# An antibody Fv against mouse prolactin-inducible protein homolog

The starting design was an antibody Fv whose heavy chain lay across the β-strands of mouse prolactin-inducible protein homolog, while its light chain met the target's loops.

Target sequence: QDDENVRKPLLIEIDVPSTAQENQEITVQVTVETQYRECMVIKAYLVSNEPMEGAFNYVQTRCLCNDHPIRFFWDIIITRTVTFATVIDIVREKNICPNDMAVVPITANRYYTYNTVRMN

Starting design: VH: QVQLVQSGAEVKKPGSSVKVSCKASGYTIIFYLTHWVRQAPGQGLEWMGEILLILKTEDYNQRFKGRVTITADESTSTAYMELSSLRSEDTAVYYCARGPKDGNNYPEIWGQGTLVTVSS VL: DIVMTQTPLSLSVTPGQPASISCRSSQSLLDDEGNNNLHWYLQKPGQSPQLLIYEASNRASGVPDRFSGSGSGTDFTLKISRVEAEDVGVYYCMQSLLIPYTFGQGTKLEIK

In silico complex, binder last:
């Protein structure tokens, strides 16, 4: 009950297939939304210990406000079963949000999880 | 079966170093936090630090003033804790522990512990 | 450092009776997502600690439903509805909100 009115800095939905065929290109989609009334600068990226192919090896930096969600996309070509981490950092960075009006939560300023795509 | 198996008991002289190993099986160590926690005889638990390999992050309890180094080797699935400049008050059981799957930060699965005795 | 204070430090309980352990933190353990970063562990004699309750109120896998956790902010309680012989050991609360993570001093539970 004590946390019923807490506004979450990040609400995250990850859409990635659990399986793929050899040489199939799959898309990792991450939808990020905030319940904060203030904006935040977020950095989104994928990390893996295994070589991956495709358009995925870049950091995306956006201004997240509560007026609509932001979607991030990365493309991976599946040549083997792979496991990767999806990371969202809330950071202090100038010139991303209008007038540099953004906050960084004291806690809960990093989200990460991992997903596996099995090659069939 | 998720399991953490630690190296055997050690007896050390003051001023020396000890390196305790923690072999992980049943999971991929790079995607989970590994914590180190110690317990002096008859006393409570003291958190020493943590490592998360996939993000290349390490965090330490500053009470150890840089005497602790936590590392891990993915190829052998083994985490290590090295404590230098040993003192008699460093006599303790040293535990490694794995965090939960979803990237939360509390110790979940514990190794069996390693007794380190520091005496002249 | 966040100080974690447990009471009582020792309990002696007749089998089948309830037990209650309090944990108080020197500052709120609520994070910006509304989660309480307070966890409970049991260390049975001669064993490693084992997780009982995470985030104040969630039972870890395999933990019997006679264990329950409650509380928020700075004041937390672990309850055992009916103590069994296998519950003997030292109970610790732990905060994971701010580094360094810290434990309470422990509560020893014995069967009388």
């Amino acid at each position: 009950q004590d946390d019923e009115n807490v506004r979450k800095p990040l609400l995250i939905e990850i859409d990635v297939p659990s399986t793929a065929q050899e040489n199939q290109e799959i898309t990792v989609q991450v939808t990020v939304e905030t319940q904060y009334r203030e904006c935040m600068v977020i950095k989104a990226y994928l990390v893996s210990n295994e070589p991956m192919e495709g358009a995925f090896n870049y950091v995306q930096t956006r201004c997240l406000c509560n007026d609509h969600p932001i979607r991030f996309f990365w493309d991976i070509i599946i040549t083997r079963t792979v496991t990767f981490a999806t990371v969202i950092d809330i950071v202090r960075e100038k010139n991303i949000c209008p007038n540099d009006m953004a906050v960084v939560p004291i806690t809960a300023n990093r989200y990460y999880t991992y997903n596996t795509v099995r090659m069939n | 079966q998720v399991q953490l198996v630690q190296s055997g008991a050690e007896v050390k002289k003051p001023g020396s170093s000890v390196k305790v190993s923690c072999k992980a099986s049943g999971y991929t160590i790079i995607f989970y936090l590994t914590h180190w926690v110690r317990q002096a005889p008859g006393q409570g638990l003291e958190w020493m630090g943590e490592i998360l390999l996939i993000l290349k992050t390490e965090d330490y309890n500053q009470r150890f003033k840089g005497r602790v180094t936590i590392t891990a080797d993915e190829s052998t699935s083994t985490a290590y804790m090295e404590l230098s400049s040993l003192r008699s008050e460093d006599t303790a059981v040293y535990y490694c522990a794995r965090g939960p799957k979803d990237g939360n930060n509390y110790p979940e699965i514990w190794g069996q512990g390693t007794l380190v005795t520091v005496s002249s | 450092d966040i100080v974690m204070t447990q009471t009582p430090l020792s309990l002696s309980v007749t089998p089948g009776q309830p037990a209650s352990i309090s944990c108080r933190s020197s500052q709120s353990l609520l994070d910006d997502e509304g989660n309480n970063n307070l966890h409970w562990y049991l260390q049975k004699p001669g064993q490693s600690p084992q997780l009982l309750i995470y985030e104040a109120s969630n039972r870890a896998s395999g933990v019997p439903d006679r264990f329950s956790g409650s509380g928020s902010g700075t004041d937390f309680t672990l309850k055992i509805s009916r103590v069994e012989a296998e519950d003997v050991g030292v109970y610790y609360c732990m905060q994971s909100l701010l580094i360094p993570y810290t434990f309470g001093q422990g509560t020893k539970l014995e069967i009388k």

All structures were computed, and every gain or loss of binding was a prediction that no experiment checked. Residues are numbered sequentially along each chain, and the antibody's are marked heavy or light.

In CDR-H1, heavy F31 rested against target T83, F84, A85 and Y114. Target Y114 also met heavy K101 of CDR-H3 and hydrogen-bonded to heavy Y32. In CDR-H2, heavy L52, I54 and L55 covered a largely hydrophobic surface that included target V47, V87 and Y112. Heavy I30 and the framework residue heavy E74 touched target N49. Light D32 of CDR-L1 hydrogen-bonded to the target loop at I106 and T107.

Each mutant was made from, and compared with, the best design so far, called the working design.

## The strand face and its border

The first mutant combined heavy L55M with light G34K, and predicted binding was greatly reduced. The leucine had lain against target V87, R110 and Y112, while the glycine, in CDR-L1, had grazed target D3 and V6. The mutant could not be placed reliably on the target, so its contacts offered no explanation. A more flexible methionine or a lysine short of room might have been responsible. Neither change was kept.

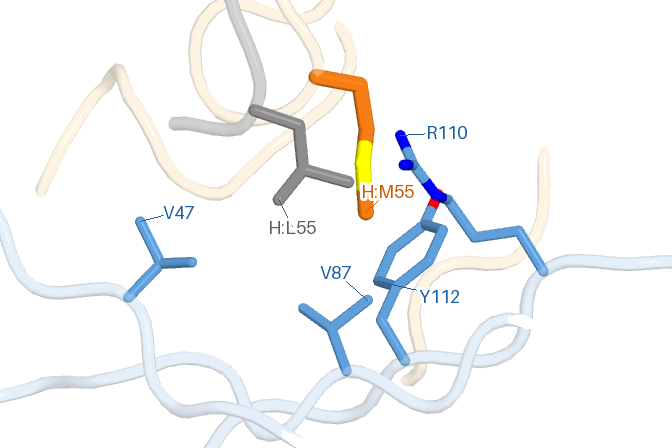
Heavy L55M is shown near target V47, V87, R110 and Y112, with the old side chain gray, the new one orange and target residues blue. In every panel, a dashed line is a polar contact in that particular model; a bond that most other predictions lack is treated as absent in the text.

Heavy L33F, heavy K101L and light L97N together gave a large predicted loss. Originally, heavy L33 of CDR-H1 had brushed target Y112, heavy K101 had leaned on Y114, and light L97 of CDR-L3 had touched T107. Added bulk, a removed charge and a more polar side chain were all possible causes, but the modelled complex was too uncertain to separate them. The working design stood.

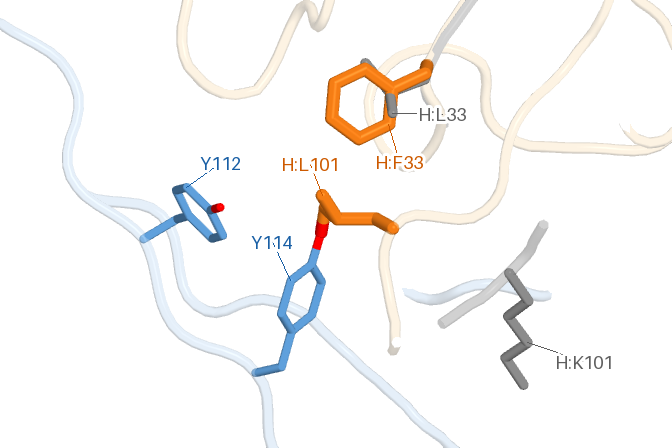
Heavy K101L and L33F are shown with target Y112 and Y114, the old binder overlaid on the new pose.

Pairing heavy F31I with heavy D102W also reduced predicted binding sharply. The first change removed the ring lying between target T83–A85 and Y114. The second put a bulky indole in CDR-H3, where aspartate had only skimmed target Y112. Either could have spoiled the fit, but no dependable arrangement emerged, and both were dropped.

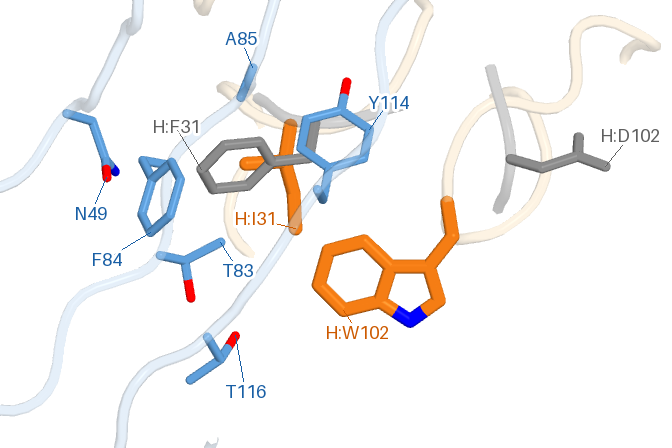
Heavy F31I and D102W appear with target N49, T83, F84, A85, Y114 and T116.

The next mutant carried heavy F31L, heavy K101D and light D32N, and it too was discarded after a large predicted loss. It altered two neighbours of target Y114 and neutralised the aspartate bonded to target I106 and T107. An amide does not accept hydrogen bonds as well as a carboxylate, but with three changes and no trustworthy structure, the cause remained open.

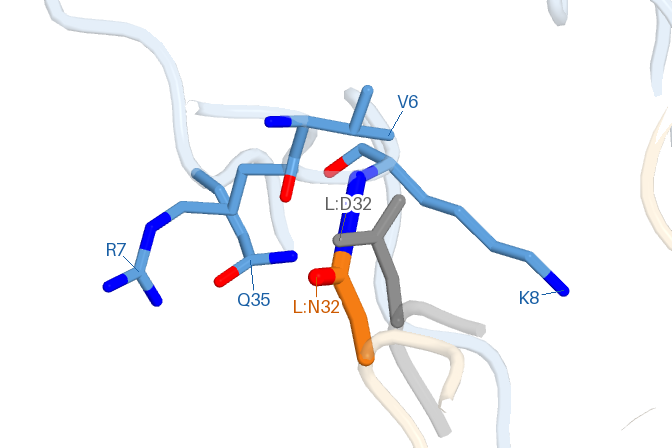
Light D32N is shown with target V6, R7, K8 and Q35, the old binder overlaid on the new pose.

## The target's N-terminal loop and the strand beside CDR-H3

Light E33Q, alone, improved predicted binding. This CDR-L1 glutamate had touched target P9 and A108. Glutamine lay along target K8 and P9 and hydrogen-bonded to the backbone of L10. An amide can donate as well as accept hydrogen bonds, which plausibly suited this exposed backbone. The mutant became the working design.

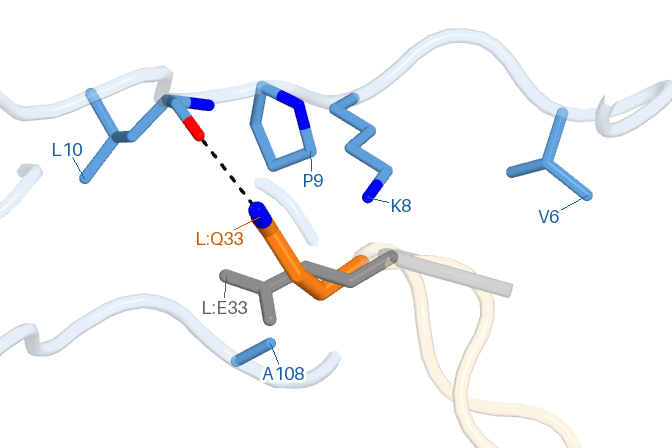
Light E33Q is shown among target V6, K8, P9, L10 and A108.

Heavy D102E with light Q33D brought a further predicted gain. Longer by one methylene, heavy E102 reached target T113 and Y114, hydrogen-bonding to T113 and to the backbone of Y114. Light D33 gave up the bond to target L10, but touched A108 and bonded through its own backbone to K8. Nearby, heavy I54 shifted from target V47 and S48 toward Y114, and heavy F31 lost touch with F84. The glutamate's reach was an attractive explanation, although this pair could not establish it. Both changes were carried forward.

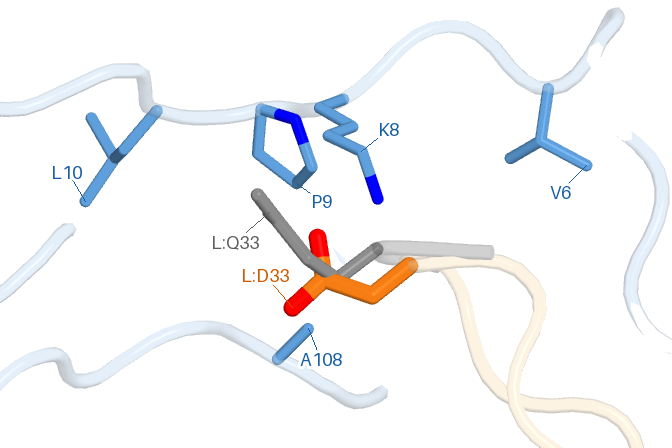
Light Q33D is shown among target V6, K8, P9, L10 and A108.

## Around target N49 and R110

With heavy I30V and heavy T57E, predicted binding was essentially unchanged. Valine preserved the contact with target N49. In CDR-H2, glutamate formed a salt bridge with target R110, which threonine had scarcely reached, and heavy I54 gained contact with V47, S48 and N49. A surface salt bridge may return little more than it costs to strip water from its charges. The pair was not adopted.

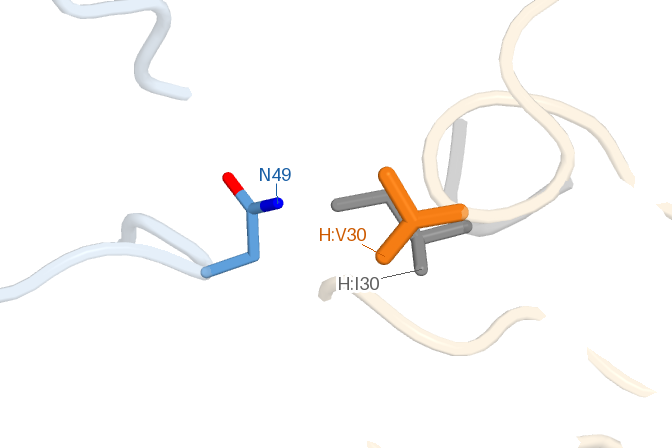
Heavy I30V is shown beside target N49.

Heavy I30V on its own gave a slight predicted gain and was kept. Both β-branched side chains touched target N49, so the contacts did not explain the difference. Comparison with the preceding mutant suggested that heavy T57E had added nothing in this setting.

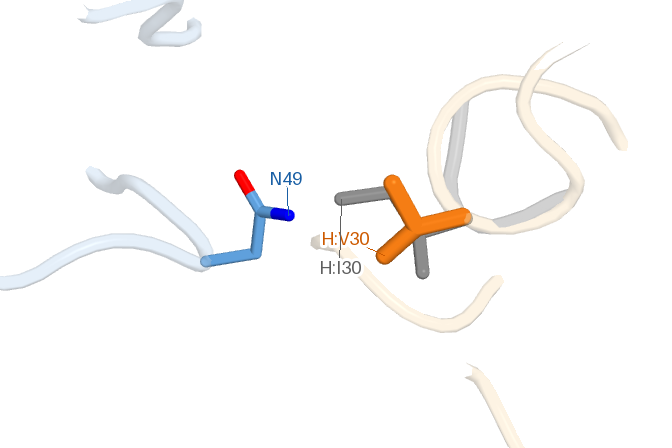
Target N49 is drawn next to the heavy I30V change.

## CDR-H3 along target R110 to Y114

Heavy E102D together with light D31N reduced predicted binding. The shorter aspartate lost the hydrogen bonds to target T113 and Y114, and heavy I54 and K101 also parted from Y114. New contacts at heavy F31 and G103 apparently did not compensate. Light position 31, in CDR-L1, stayed at the fringe near target T107, which made lost reach at heavy 102 the likelier cause, though it was not isolated. The working design was retained.

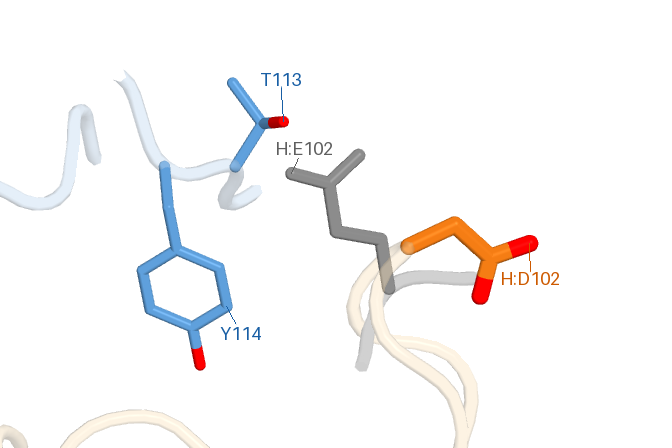
Heavy E102D is shown with target T113 and Y114.

Heavy T57E, K101G and G103S, made together, improved predicted binding. Heavy E57 again paired with target R110. Heavy G101 gave up the lysine's contact with target Y114. Heavy S103, replacing a glycine with no lasting contact, bonded to the backbone of target Y112 through both its backbone and its side chain. Heavy F31 moved its backbone bond from target Y114 to Y112 and regained F84 and A85, while CDR-H2 shed some packing. The new glycine may have let CDR-H3 settle against the strand, but the credit belonged to the group, and all three changes entered the working design.

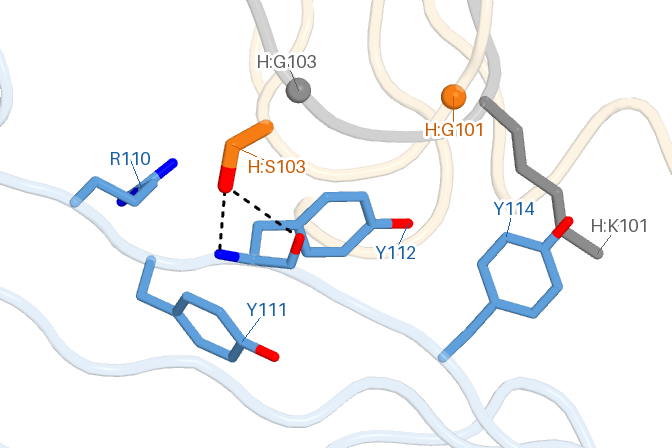
Heavy G103S and K101G appear with target R110, Y111, Y112 and Y114.

## The CDR-L1 rim and the target's tyrosines

Light N35D left predicted binding about the same. The CDR-L1 asparagine had only grazed target D2, and aspartate placed a second negative charge close to it. Water or a mobile target terminus may have softened the repulsion. The change was set aside.

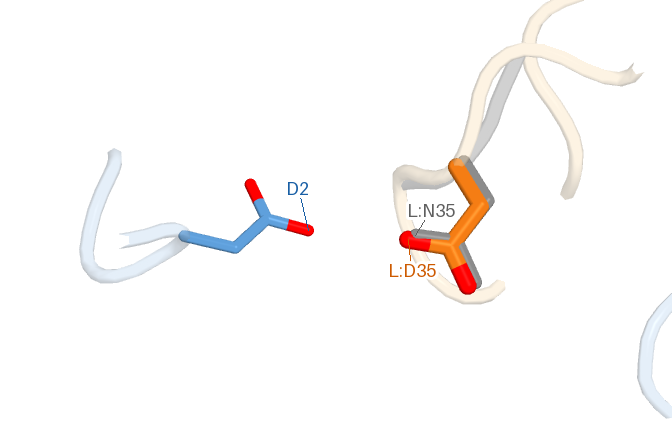
Light N35D is shown beside target D2.

Heavy L33Q, light D31N and light Y101F produced a probable loss in predicted binding and were not kept. The glutamine hydrogen-bonded to target Y112, where leucine had no stable contact. However, heavy F31 lost target F84 and A85, and its backbone bond returned from Y112 to Y114. Light N31 remained marginal near target T107 and A108, and neither ring at light 101 steadily touched the target.

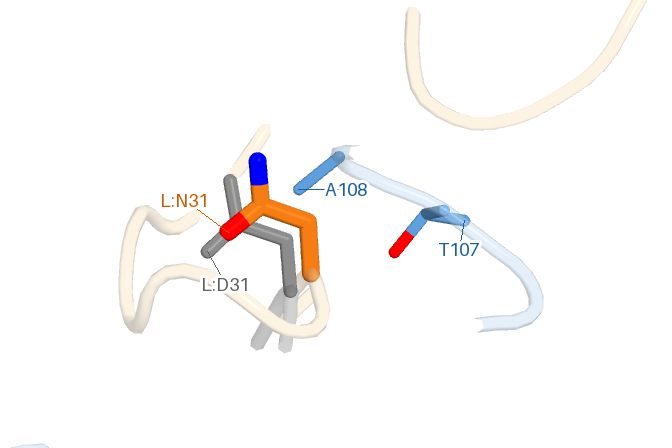
Light D31N is shown with target T107 and A108.

When only heavy L33Q and light D31N were made, predicted binding was roughly unchanged. The glutamine's bond to target Y112 and the rearrangement at heavy F31 both recurred, suggesting an even trade. The comparison hinted that light Y101F had been costly, perhaps because the hydroxyl supported the antibody's own structure. The working design stayed as it was.

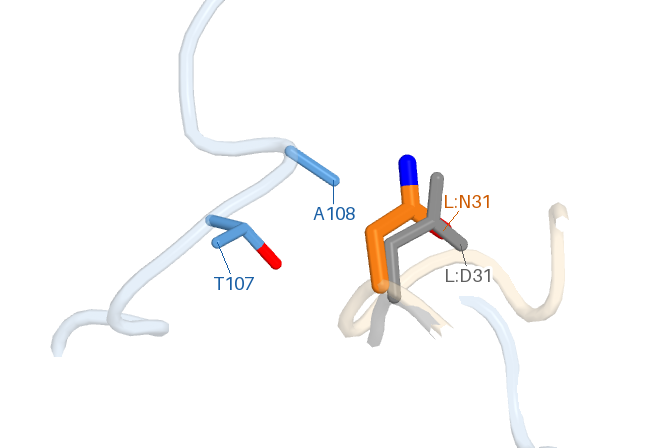
Target T107 and A108 are drawn beside the light D31N change.

Heavy Y32L with light G34N yielded neither a clear predicted gain nor a loss. Leucine still touched target Y114 but lacked the tyrosine's hydrogen bond, and light N34 brushed only V6 of the N-terminal residues that glycine had grazed. Heavy E102 lost its hold on target T113 and Y114. New CDR-H2 packing and a bond from heavy S103 to the backbone of target R110 may have compensated. Neither change was adopted.

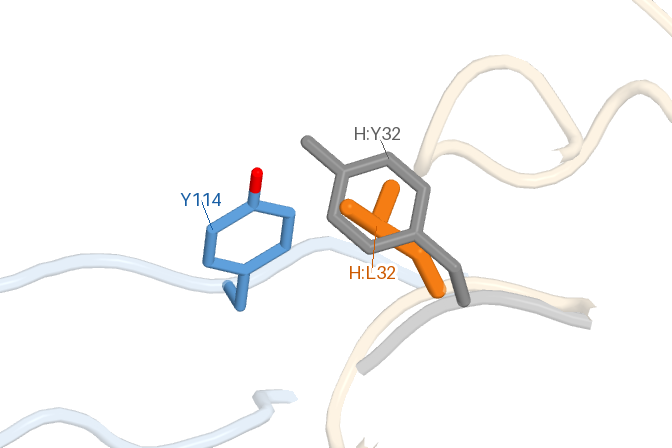
Heavy Y32L is shown against target Y114.

Heavy E102Y, alone, caused a large predicted loss and was rejected. Tyrosine still touched target T113 and made a backbone bond to Y112, but the hydrogen bond to T113 and the contact with Y114 disappeared. Heavy F31 and I54 also lost their contacts with target Y112, although CDR-H2 gained others. Since the preceding mutant had tolerated losing the glutamate's contacts, the ring's bulk or the missing charge probably mattered too.

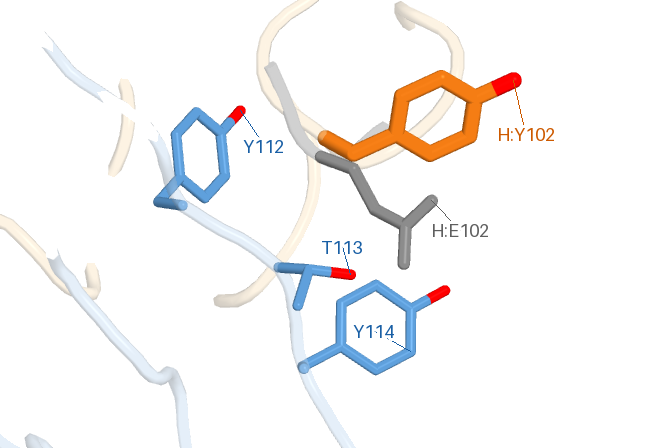
Heavy E102Y is shown with target Y112, T113 and Y114.

## The whole interface

The best design carried heavy I30V, T57E, K101G, D102E and G103S, plus light E33D. Its predicted binding was greatly improved over the start, and its interface was modelled with confidence.

Final design: VH: QVQLVQSGAEVKKPGSSVKVSCKASGYTIVFYLTHWVRQAPGQGLEWMGEILLILKEEDYNQRFKGRVTITADESTSTAYMELSSLRSEDTAVYYCARGPGESNNYPEIWGQGTLVTVSS VL: DIVMTQTPLSLSVTPGQPASISCRSSQSLLDDDGNNNLHWYLQKPGQSPQLLIYEASNRASGVPDRFSGSGSGTDFTLKISRVEAEDVGVYYCMQSLLIPYTFGQGTKLEIK

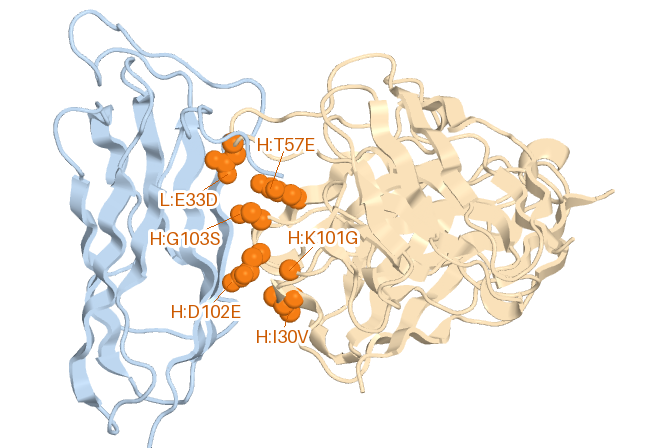
The final complex is shown with the target pale blue, the binder pale orange and side chains that differ from the start as orange spheres.

The predictions favored a hydrophobic patch bordered by hydrogen bonds. Heavy F31 covered target T83–A85 and Y114, while aliphatic heavy L52, I54 and L55 covered V47, V87 and Y112. Light D32 held the target loop at I106 and T107. Replacing heavy F31, heavy L55 or light D32 accompanied large predicted losses, though always alongside other changes.

Along target Y112–Y114, the favored CDR-H3 had glutamate at heavy 102, flanked by glycine and serine. Those neighbours helped as a group with heavy E57, which faced target R110. Valine was slightly preferred to isoleucine at heavy 30. At light 33, glutamine was preferred to glutamate, and aspartate was supported only in combination with heavy D102E.

The predictions argued against aromatic side chains at heavy 102, and probably against shortening it to aspartate or removing the hydroxyl of light Y101. They also gave little reason to add a salt bridge or hydrogen bond for its own sake, particularly when it displaced existing packing.